Side-chain replacements in an antibody Fv against a bacterial transcriptional regulator

The target was a transcriptional regulator from Gammaproteobacteria.

Target sequence: MKARIGIMSNALVQKYMLAIASGKYHREADEPKIWFVSINALGQILNPENIALLRLMTKHQPETISELAALSNRQLSNLSVTLQTLNGHGFVELIKTGRKVKPKALYTDFEIIVDSAFEARINAA

Starting Fv, with its heavy chain (HC) and light chain (LC) each numbered sequentially: VH: QVQLVQSGAEVKKPGASVKVSCKASGYTSAIDFSHWVRQAPGQGLEWMGRILPRIGFTKYAPRLQDRVTMTRDTSTSTVYMELSSLRSEDTAVYYCARTEDNEKDPVTSIAYWGQGTTVTVSS VL: DVVMTQSPLSLPVTLGQPASISCKSSQSLVNPAGHNLLNWFQQRPGQSPRRLIYKASSRASGVPDRFSGSGSGTDFTLKISRVEAEDVGVYYCMQSIETPWTFGQGTRLEIK

This is the structural model for those sequences.
Amino acid sequence: MKARIGIMSNALVQKYMLAIASGKYHREADEPKIWFVSINALGQILNPENIALLRLMTKHQPETISELAALSNRQLSNLSVTLQTLNGHGFVELIKTGRKVKPKALYTDFEIIVDSAFEARINAA
Amino acid sequence: QVQLVQSGAEVKKPGASVKVSCKASGYTSAIDFSHWVRQAPGQGLEWMGRILPRIGFTKYAPRLQDRVTMTRDTSTSTVYMELSSLRSEDTAVYYCARTEDNEKDPVTSIAYWGQGTTVTVSS
Amino acid sequence: DVVMTQSPLSLPVTLGQPASISCKSSQSLVNPAGHNLLNWFQQRPGQSPRRLIYKASSRASGVPDRFSGSGSGTDFTLKISRVEAEDVGVYYCMQSIETPWTFGQGTRLEIK
């Protein structure tokens, strides 16, 4: 299951969101749901270490953040911050069960889409 | 090549506790999970829970969580399953099982099983 | 909990003939990487279970190639192309997508 990640400037993202809200544009099912303003911005979040973390979660299925910390050899406080960031971008789900939080990776593979034809359609709207 | 050797058969009275051991030999990974599965006579398999032996973190089946405790002794490569407040329906063969961590495999799975420990609960 | 349903529960087979065992799950067993977390175990009379198949279709080391697994999502099949006398036993599917891990009821394979 691949995450489809779109790269588009803040200005175009704002036009895109406005076009949707005004009814000028209807999303297709295959359009990216995760957007970054640049490849550099994406790379700060989806770096090699964080991709490895997503794959480790999928492989070993930790039941808690503490288990994941042990499996990944990461400090718990730093890991919690990383997981909140990944959750905020839609790469991780944090599932509360009583006192515990189970981290769940939503993706392990990614498509990065920079589509000039799509950008042109949004700009013309 | 991992071998799992369990402690011998046990006969217990209702209300007692039983503690079954499982010693691993051969190469094991720090991230291999140890699982416990039981089988009542003539019945299927029931997962009881797991432990990560290196650090002692556990997850138990909800049906058993109030009565089961899993522990380990890293110095002897041994894991333990203790079941308290025994009832006749706890009569079963108890298996330890262990996952295999292959760095090139994107999933883990139960690869090794112990020989089983018969626990009989009778008045 | 994920419910695993096997059929048939009893499977008499003539030596040398094929056998097929169905396993259905109450929810998808596909993980985020696209792997089906469905396992098959064989338990010969008086023995511990033995891994046959993992990831729905990956044969474990030392398992004869007459055993094959297939299926995806919620529907899975174990096939034995030519049943041999040593194949007598009970076959279990198990899901490993979420705890508690759960088994099918078992399929008892017998030689007619």
């Amino acid at each position: 299951m691949k995450a489809r990640i779109g790269i588009m400037s803040n200005a175009l993202v704002q036009k895109y969101m406005l076009a949707i809200a005004s009814g000028k544009y209807h999303r297709e099912a295959d359009e990216p749901k995760i957007w970054f303003v640049s490849i550099n911005a994406l790379g700060q979040i989806l770096n090699p270490e964080n991709i490895a973390l997503l794959r480790l979660m999928t492989k070993h299925q930790p039941e808690t953040i503490s288990e994941l910390a042990a499996l990944s050899n990461r400090q718990l406080s730093n890991l919690s911050v990383t997981l909140q960031t990944l959750n905020g971008h839609g790469f991780v789900e944090l599932i509360k069960t009583g006192r515990k939080v189970k981290p769940k990776a939503l993706y392990t593979d990614f498509e990065i889409i920079v589509d000039s034809a799509f950008e042109a359609r949004i700009n013309a709207a | 090549q991992v071998q799992l050797v369990q402690s011998g058969a046990e006969v217990k009275k209702p209300g007692a506790s039983v503690k079954v051991s499982c010693k691993a030999s051969g190469y094991t990974s720090a991230i291999d999970f140890s699982h416990w599965v039981r089988q009542a006579p003539g019945q299927g398999l029931e997962w009881m829970g797991r432990i990560l032996p290196r650090i002692g973190f556990t997850k138990y089946a909800p049906r058993l969580q109030d009565r089961v405790t899993m522990t380990r002794d890293t110095s002897t490569s041994t894991v333990y399953m203790e079941l308290s407040s025994l009832r006749s329906e706890d009569t079963a063969v108890y298996y330890c099982a262990r996952t295999e961590d292959n760095e090139k495999d994107p999933v883990t799975s139960i690869a090794y099983w112990g020989q089983g420990t018969t626990v009989t609960v009778s008045s | 909990d994920v419910v695993m349903t096997q059929s048939p529960l009893s499977l008499p087979v003539t030596l040398g003939q094929p056998a097929s065992i169905s396993c259905k799950s109450s929810q998808s067993l596909v993980n985020p990487a696209g792997h089906n977390l469905l396992n098959w175990f064989q338990q010969r009379p008086g023995q511990s279970p033995r891994r046959l198949i993992y990831k729905a279709s990956s044969r474990a080391s030392g398992v004869p190639d007459r055993f094959s697994g297939s299926g995806s999502g919620t529907d899975f099949t174990l096939k034995i192309s030519r049943v041999e006398a040593e194949d007598v036993g009970v076959y279990y599917c198990m899901q490993s997508i979420e705890t508690p891990w759960t088994f099918g009821q078992g399929t008892r394979l017998e030689i007619k």

Binding was never measured, and all structures and effects described here are computational predictions.

The first variant combined HC p.Ile31Leu in CDR-H1 with LC p.Glu98Arg in CDR-L3. Predicted binding was much weaker than for the starting design, which remained the current lead. HC Ile31 had rested against target His60 and Leu71, while LC Glu98 had only grazed target Gln61. The variant could not be placed reliably on the target, and the effect of reshaping a hydrophobic side chain could not be separated from that of reversing a charge.

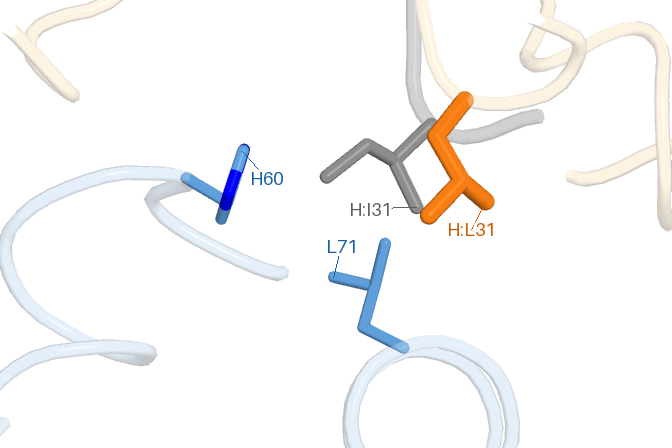
HC p.Ile31Leu overlaid on the earlier pose near target His60 and Leu71, with the old side chain gray, the new one orange and target residues blue. The close-ups each come from a single predicted structure, whose polar contacts are dashed; the text goes by what most predictions agree on, which may be fewer bonds.

LC p.Glu98Gln alone was computed to be strongly unfavorable. Glutamine kept the approximate size of glutamate without its charge, yet no dependable binding mode emerged. The marginal contact of Glu98 with target Gln61 did not explain so large an effect, although both variants at this position were consistent with a role for the negative charge.

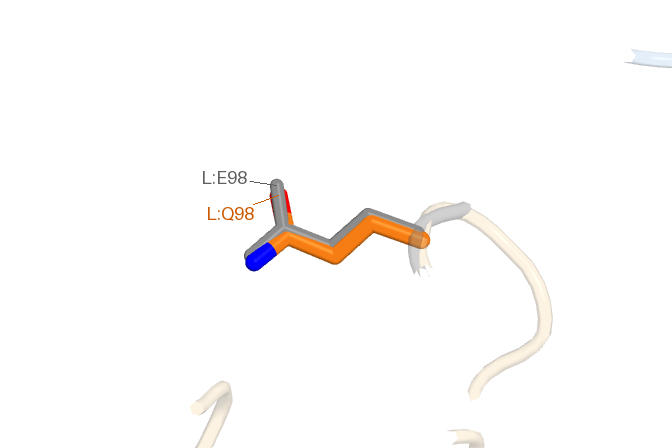
LC p.Glu98Gln overlaid on the earlier pose, with no target residue near enough to draw.

With LC p.Asn31Glu in CDR-L1, predicted binding was greatly reduced. Asn31 had lain against target Thr58, whereas the variant had no well-defined position on the target. A longer, charged side chain may have fitted poorly where a compact neutral amide had been.

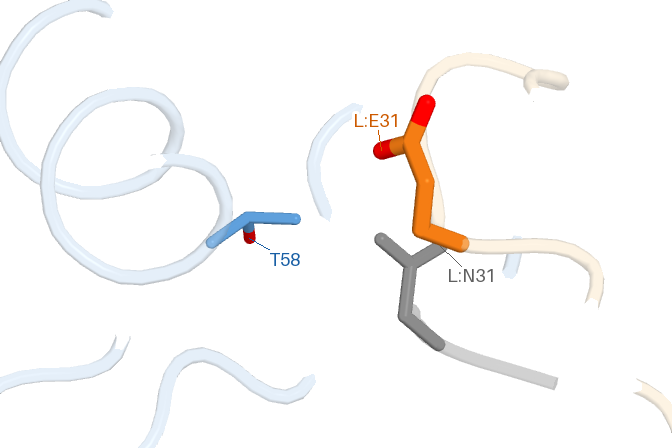
LC p.Asn31Glu beside target Thr58.

HC p.Ile31Lys outperformed the starting design in silico by a wide margin and became the current lead. Like isoleucine, lysine lay against target His60 and Leu71, so these contacts alone did not account for the gain. Its methylene groups plausibly preserved the nonpolar packing while its flexible, charged end stayed hydrated.

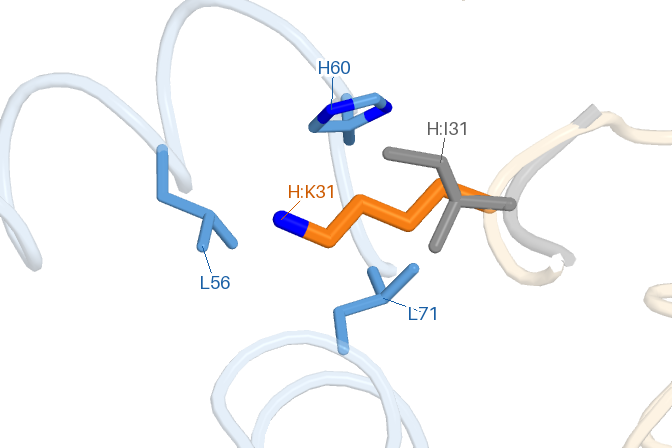
HC p.Ile31Lys with target Leu56, His60 and Leu71.

The CDR-H3 replacement HC p.Val107Ser made predicted binding much weaker. Valine had made only glancing contact with target Lys59, but with serine the complex could not be modelled with confidence. Since so little direct contact was at stake, the branched, nonpolar valine may have served mainly to support the shape of the loop.

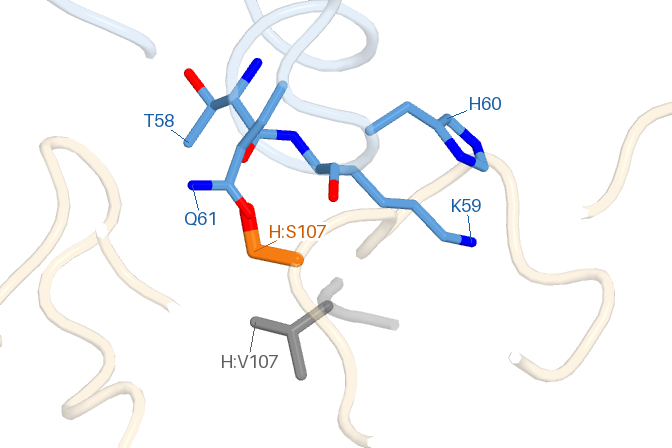
HC p.Val107Ser overlaid on the earlier pose near target Thr58, Lys59, His60 and Gln61.

HC p.Phe33Tyr in CDR-H1 was computed to be favorable and joined HC Lys31 in the current lead. Phenylalanine had touched target Leu71, whereas tyrosine lay against target Glu67 and hydrogen-bonded to it. HC Arg50 also gained a hydrogen bond to the backbone of target Gln61 and a salt bridge with target Glu63. The added hydroxyl probably suited this acidic patch by supplying a donor without sacrificing the aromatic ring.

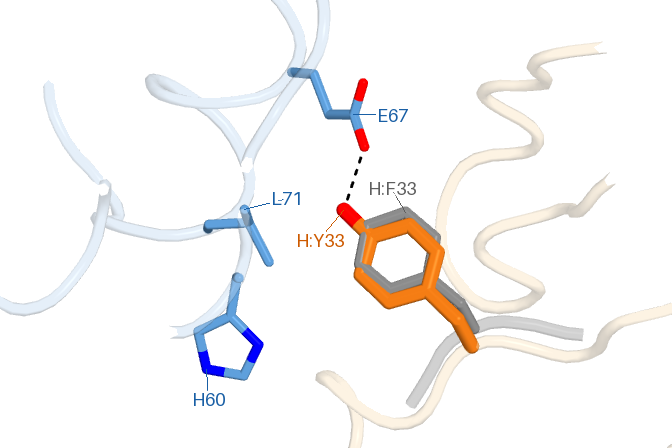
HC p.Phe33Tyr with target His60, Glu67 and Leu71.

The next variant, HC p.Arg50Ser in CDR-H2, underperformed severely in silico. Arginine had formed salt bridges with target Glu63 and Glu67 as well as its bond to the Gln61 backbone. Serine kept no consistent contact, and the Fv sat differently on the target. The long, cationic side chain thus appeared to help fix the orientation of the binder.

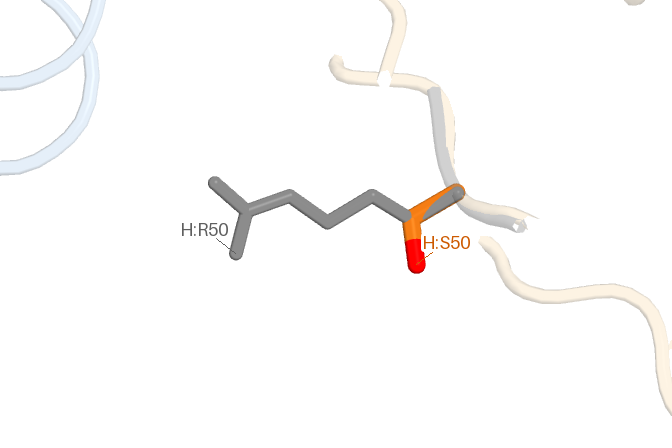
HC p.Arg50Ser with the earlier binder overlaid on the new pose and no target residue near enough to draw.

When HC p.Arg54Ile in CDR-H2 was paired with HC p.Asp105Trp in CDR-H3, predicted binding was sharply reduced. Arg54 had hydrogen-bonded to the backbone of target Ala70, and the backbone of Asp105 to target Lys59. No reliable complex was obtained for the variant. A bulky indole might have distorted CDR-H3 and displaced that backbone, but either replacement could have been responsible.

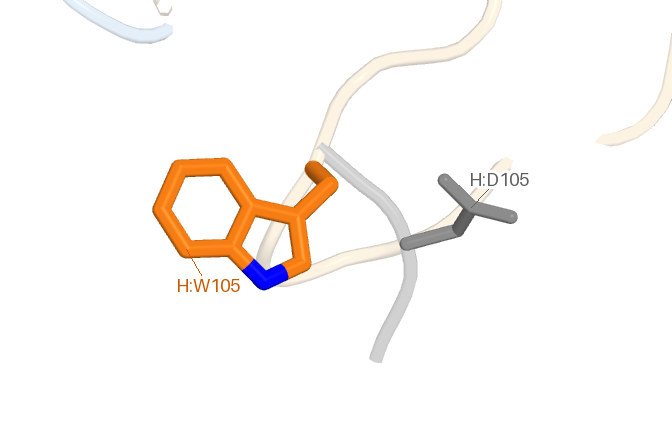
HC p.Asp105Trp overlaid on the earlier pose, with no target residue within drawing range.

Two CDR-H2 replacements, HC p.Arg50Trp and HC p.Ile55Thr, were together computed to be highly unfavorable. The placement of the Fv became uncertain. Tryptophan could not reproduce the salt bridges of Arg50, and threonine offered less nonpolar surface where Ile55 had met target Ala70. The earlier serine variant made the loss of arginine a likely cause, though a contribution from position 55 could not be excluded.

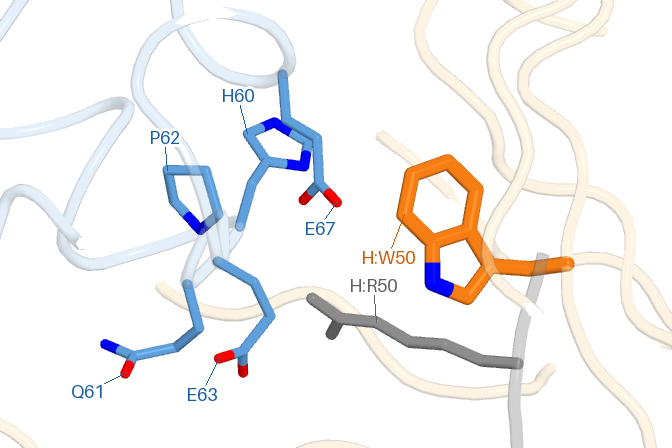
HC p.Arg50Trp with target His60, Gln61, Pro62, Glu63 and Glu67.

HC p.Arg54Pro, combined with HC p.Glu103Gln in CDR-H3, left predicted binding essentially unchanged, and neither was carried forward. Proline gave up the hydrogen bond to the target Ala70 backbone and found no lasting contact in its place. Residue 103 only brushed target Lys59, whether as acid or amide. The Arg54 bond therefore seemed dispensable, which cast some suspicion on HC Trp105 in the earlier pair.

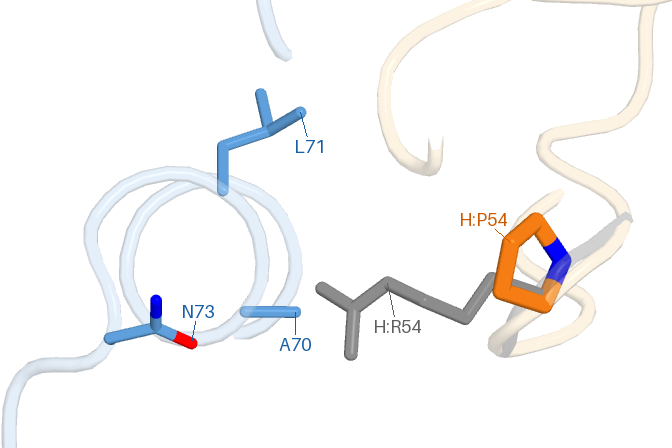
HC p.Arg54Pro with target Ala70, Leu71 and Asn73.

For HC p.Arg50Leu, predicted binding was far weaker than for the current lead. The leucine side chain could neither pair with target Glu63 and Glu67 nor donate a hydrogen bond to the Gln61 backbone, and no convincing arrangement of the complex was found. Variants with small polar, aromatic and aliphatic residues here had all fared poorly, suggesting a need for the charge and reach of arginine.

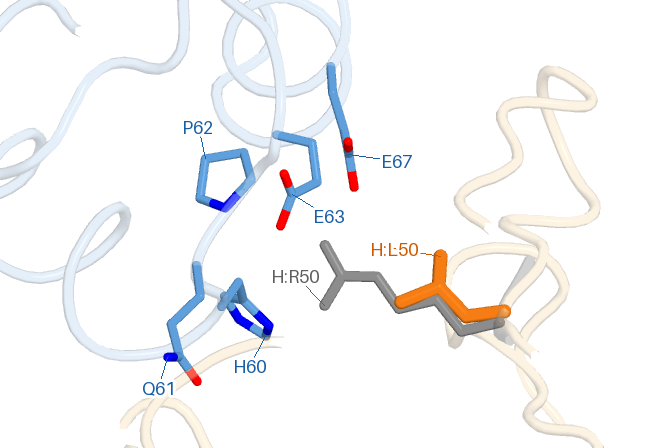
HC p.Arg50Leu overlaid on the earlier pose near target Gln61, Glu63 and Glu67.

HC p.Thr108Ile in CDR-H3 was computed to be about neutral and was not retained. Threonine had leaned on target Lys59, and isoleucine kept that contact while also reaching target His60. The hydroxyl was apparently unnecessary, but the extra contact brought no evident benefit.

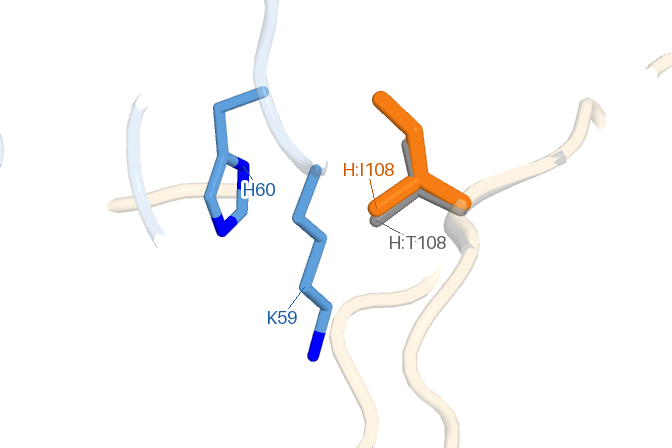
HC p.Thr108Ile with target Lys59 and His60.

The CDR-L1 variant LC p.Pro32Val roughly matched the current lead in silico and did not displace it. Valine preserved both the main-chain hydrogen bond with target Met1 and the contact with target Thr58, and it also touched target Leu106. Elsewhere, HC Arg54 gained a hydrogen bond to target Asn73. However, LC Asn31 lost its packing against target Thr58, and the hydrogen bonds from the LC Ser96 backbone to target Gln61 and from LC Thr99 to target Glu63 disappeared. These gains and losses may have cancelled.

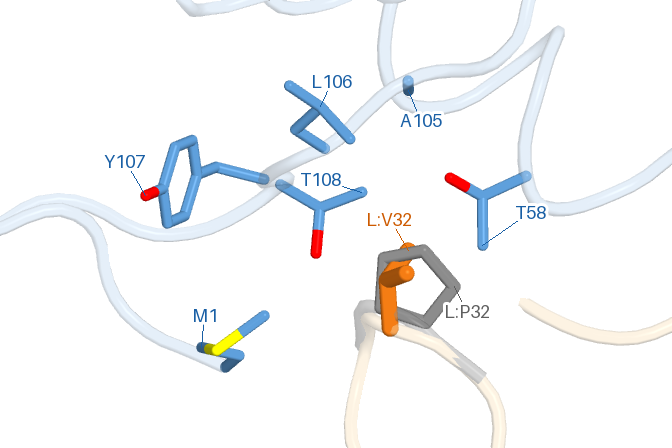
LC p.Pro32Val with target Met1, Thr58 and Ala105 through Thr108.

HC p.Ile55Phe and HC p.Thr108Val were introduced together. Predicted binding was improved, and both entered the current lead. The partners stayed the same, with Phe55 against target Ala70 and Val108 against target Lys59. A broad ring may have covered the small alanine more fully, while valine, shaped like threonine but nonpolar, may have suited the hydrocarbon stem of the lysine. Neither replacement was tested alone, so the gain could be assigned only to the pair.

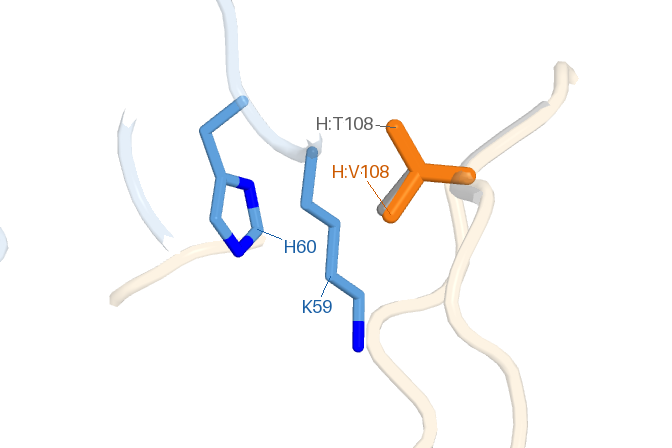
HC p.Thr108Val with target Lys59 and His60.

After HC p.Lys59His in CDR-H2, predicted binding was about the same, and the current lead kept its lysine. Histidine still lay against target Glu63 but lacked the salt bridge that HC Lys59 had made with it. That ion pair seemed to add little, perhaps because its attraction was offset by the cost of removing water from the charges.

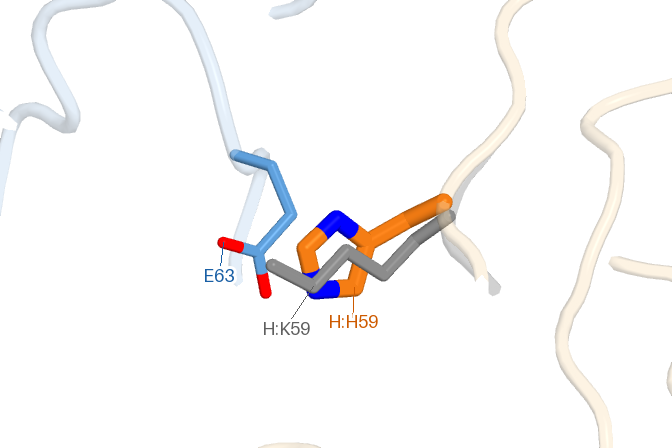
HC p.Lys59His beside target Glu63.

A variant bearing HC p.Lys31Val and LC p.Asn31Ser underperformed in silico and was set aside. In the current lead, HC Lys31 reached target Leu56 as well as His60 and Leu71, and the shorter valine kept only the latter two. LC Ser31 scarcely met target Thr58, against which asparagine had packed. Shortening probably loosened the fit, although the share of each replacement was unresolved.

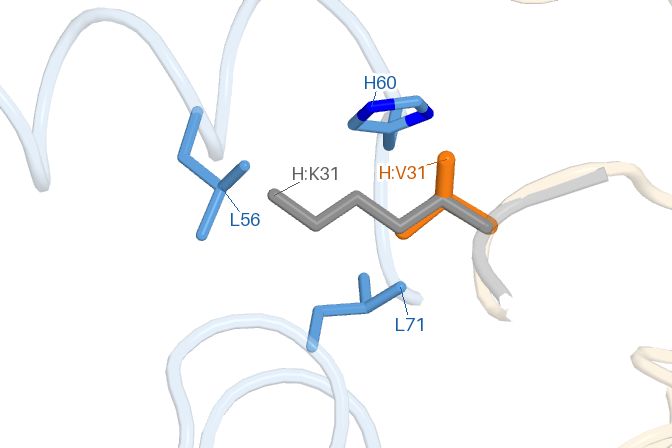
HC p.Lys31Val with target Leu56, His60 and Leu71.

The best design overall carried HC p.Ile31Lys, p.Phe33Tyr, p.Ile55Phe and p.Thr108Val, with the LC unaltered. Its interface was modelled with confidence, and its predicted binding was much stronger than that of the starting Fv.

Final sequence: VH: QVQLVQSGAEVKKPGASVKVSCKASGYTSAKDYSHWVRQAPGQGLEWMGRILPRFGFTKYAPRLQDRVTMTRDTSTSTVYMELSSLRSEDTAVYYCARTEDNEKDPVVSIAYWGQGTTVTVSS VL: DVVMTQSPLSLPVTLGQPASISCKSSQSLVNPAGHNLLNWFQQRPGQSPRRLIYKASSRASGVPDRFSGSGSGTDFTLKISRVEAEDVGVYYCMQSIETPWTFGQGTRLEIK

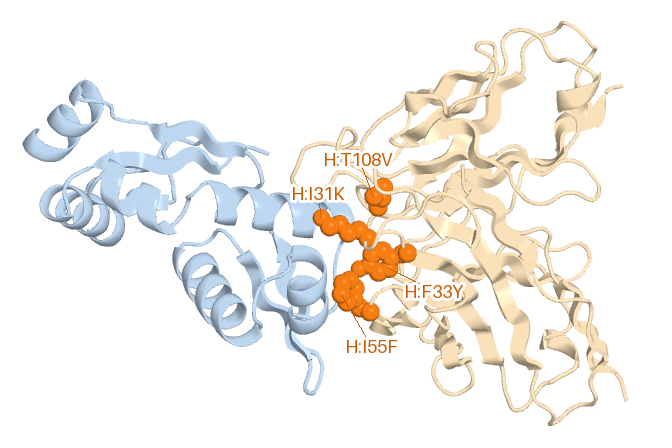
The whole final complex, with the target pale blue, the binder pale orange and the side chains that differ from the start as orange spheres.

Against this target, the predictions favored a binder that met the acidic patch with arginine at HC 50 and tyrosine at HC 33. In the final model both engaged target Glu67, and the arginine also held the Gln61 backbone, while target Glu63 was met by LC Thr99 and by HC Lys59, where histidine was tolerated. Beside this polar center they favored a long lysine at HC 31 across target Leu56, His60 and Leu71. They also favored, as a pair, an aromatic HC Phe55 over target Ala70 and a compact, nonpolar HC Val108 against target Lys59. That target lysine was further held by a salt bridge from HC Asp101 and by the CDR-H3 backbone, while HC Leu52 and Phe57 covered the target surface from Ser66 to Leu71, although these three side chains were never varied.

The predictions argued against replacing HC Arg50, placing glutamate at LC 31 next to target Thr58, or shortening residue 31 in both chains at once. They also favored keeping a nonpolar valine at HC 107 and an acidic glutamate at LC 98, two positions where scant contact with the target did not mean freedom to change.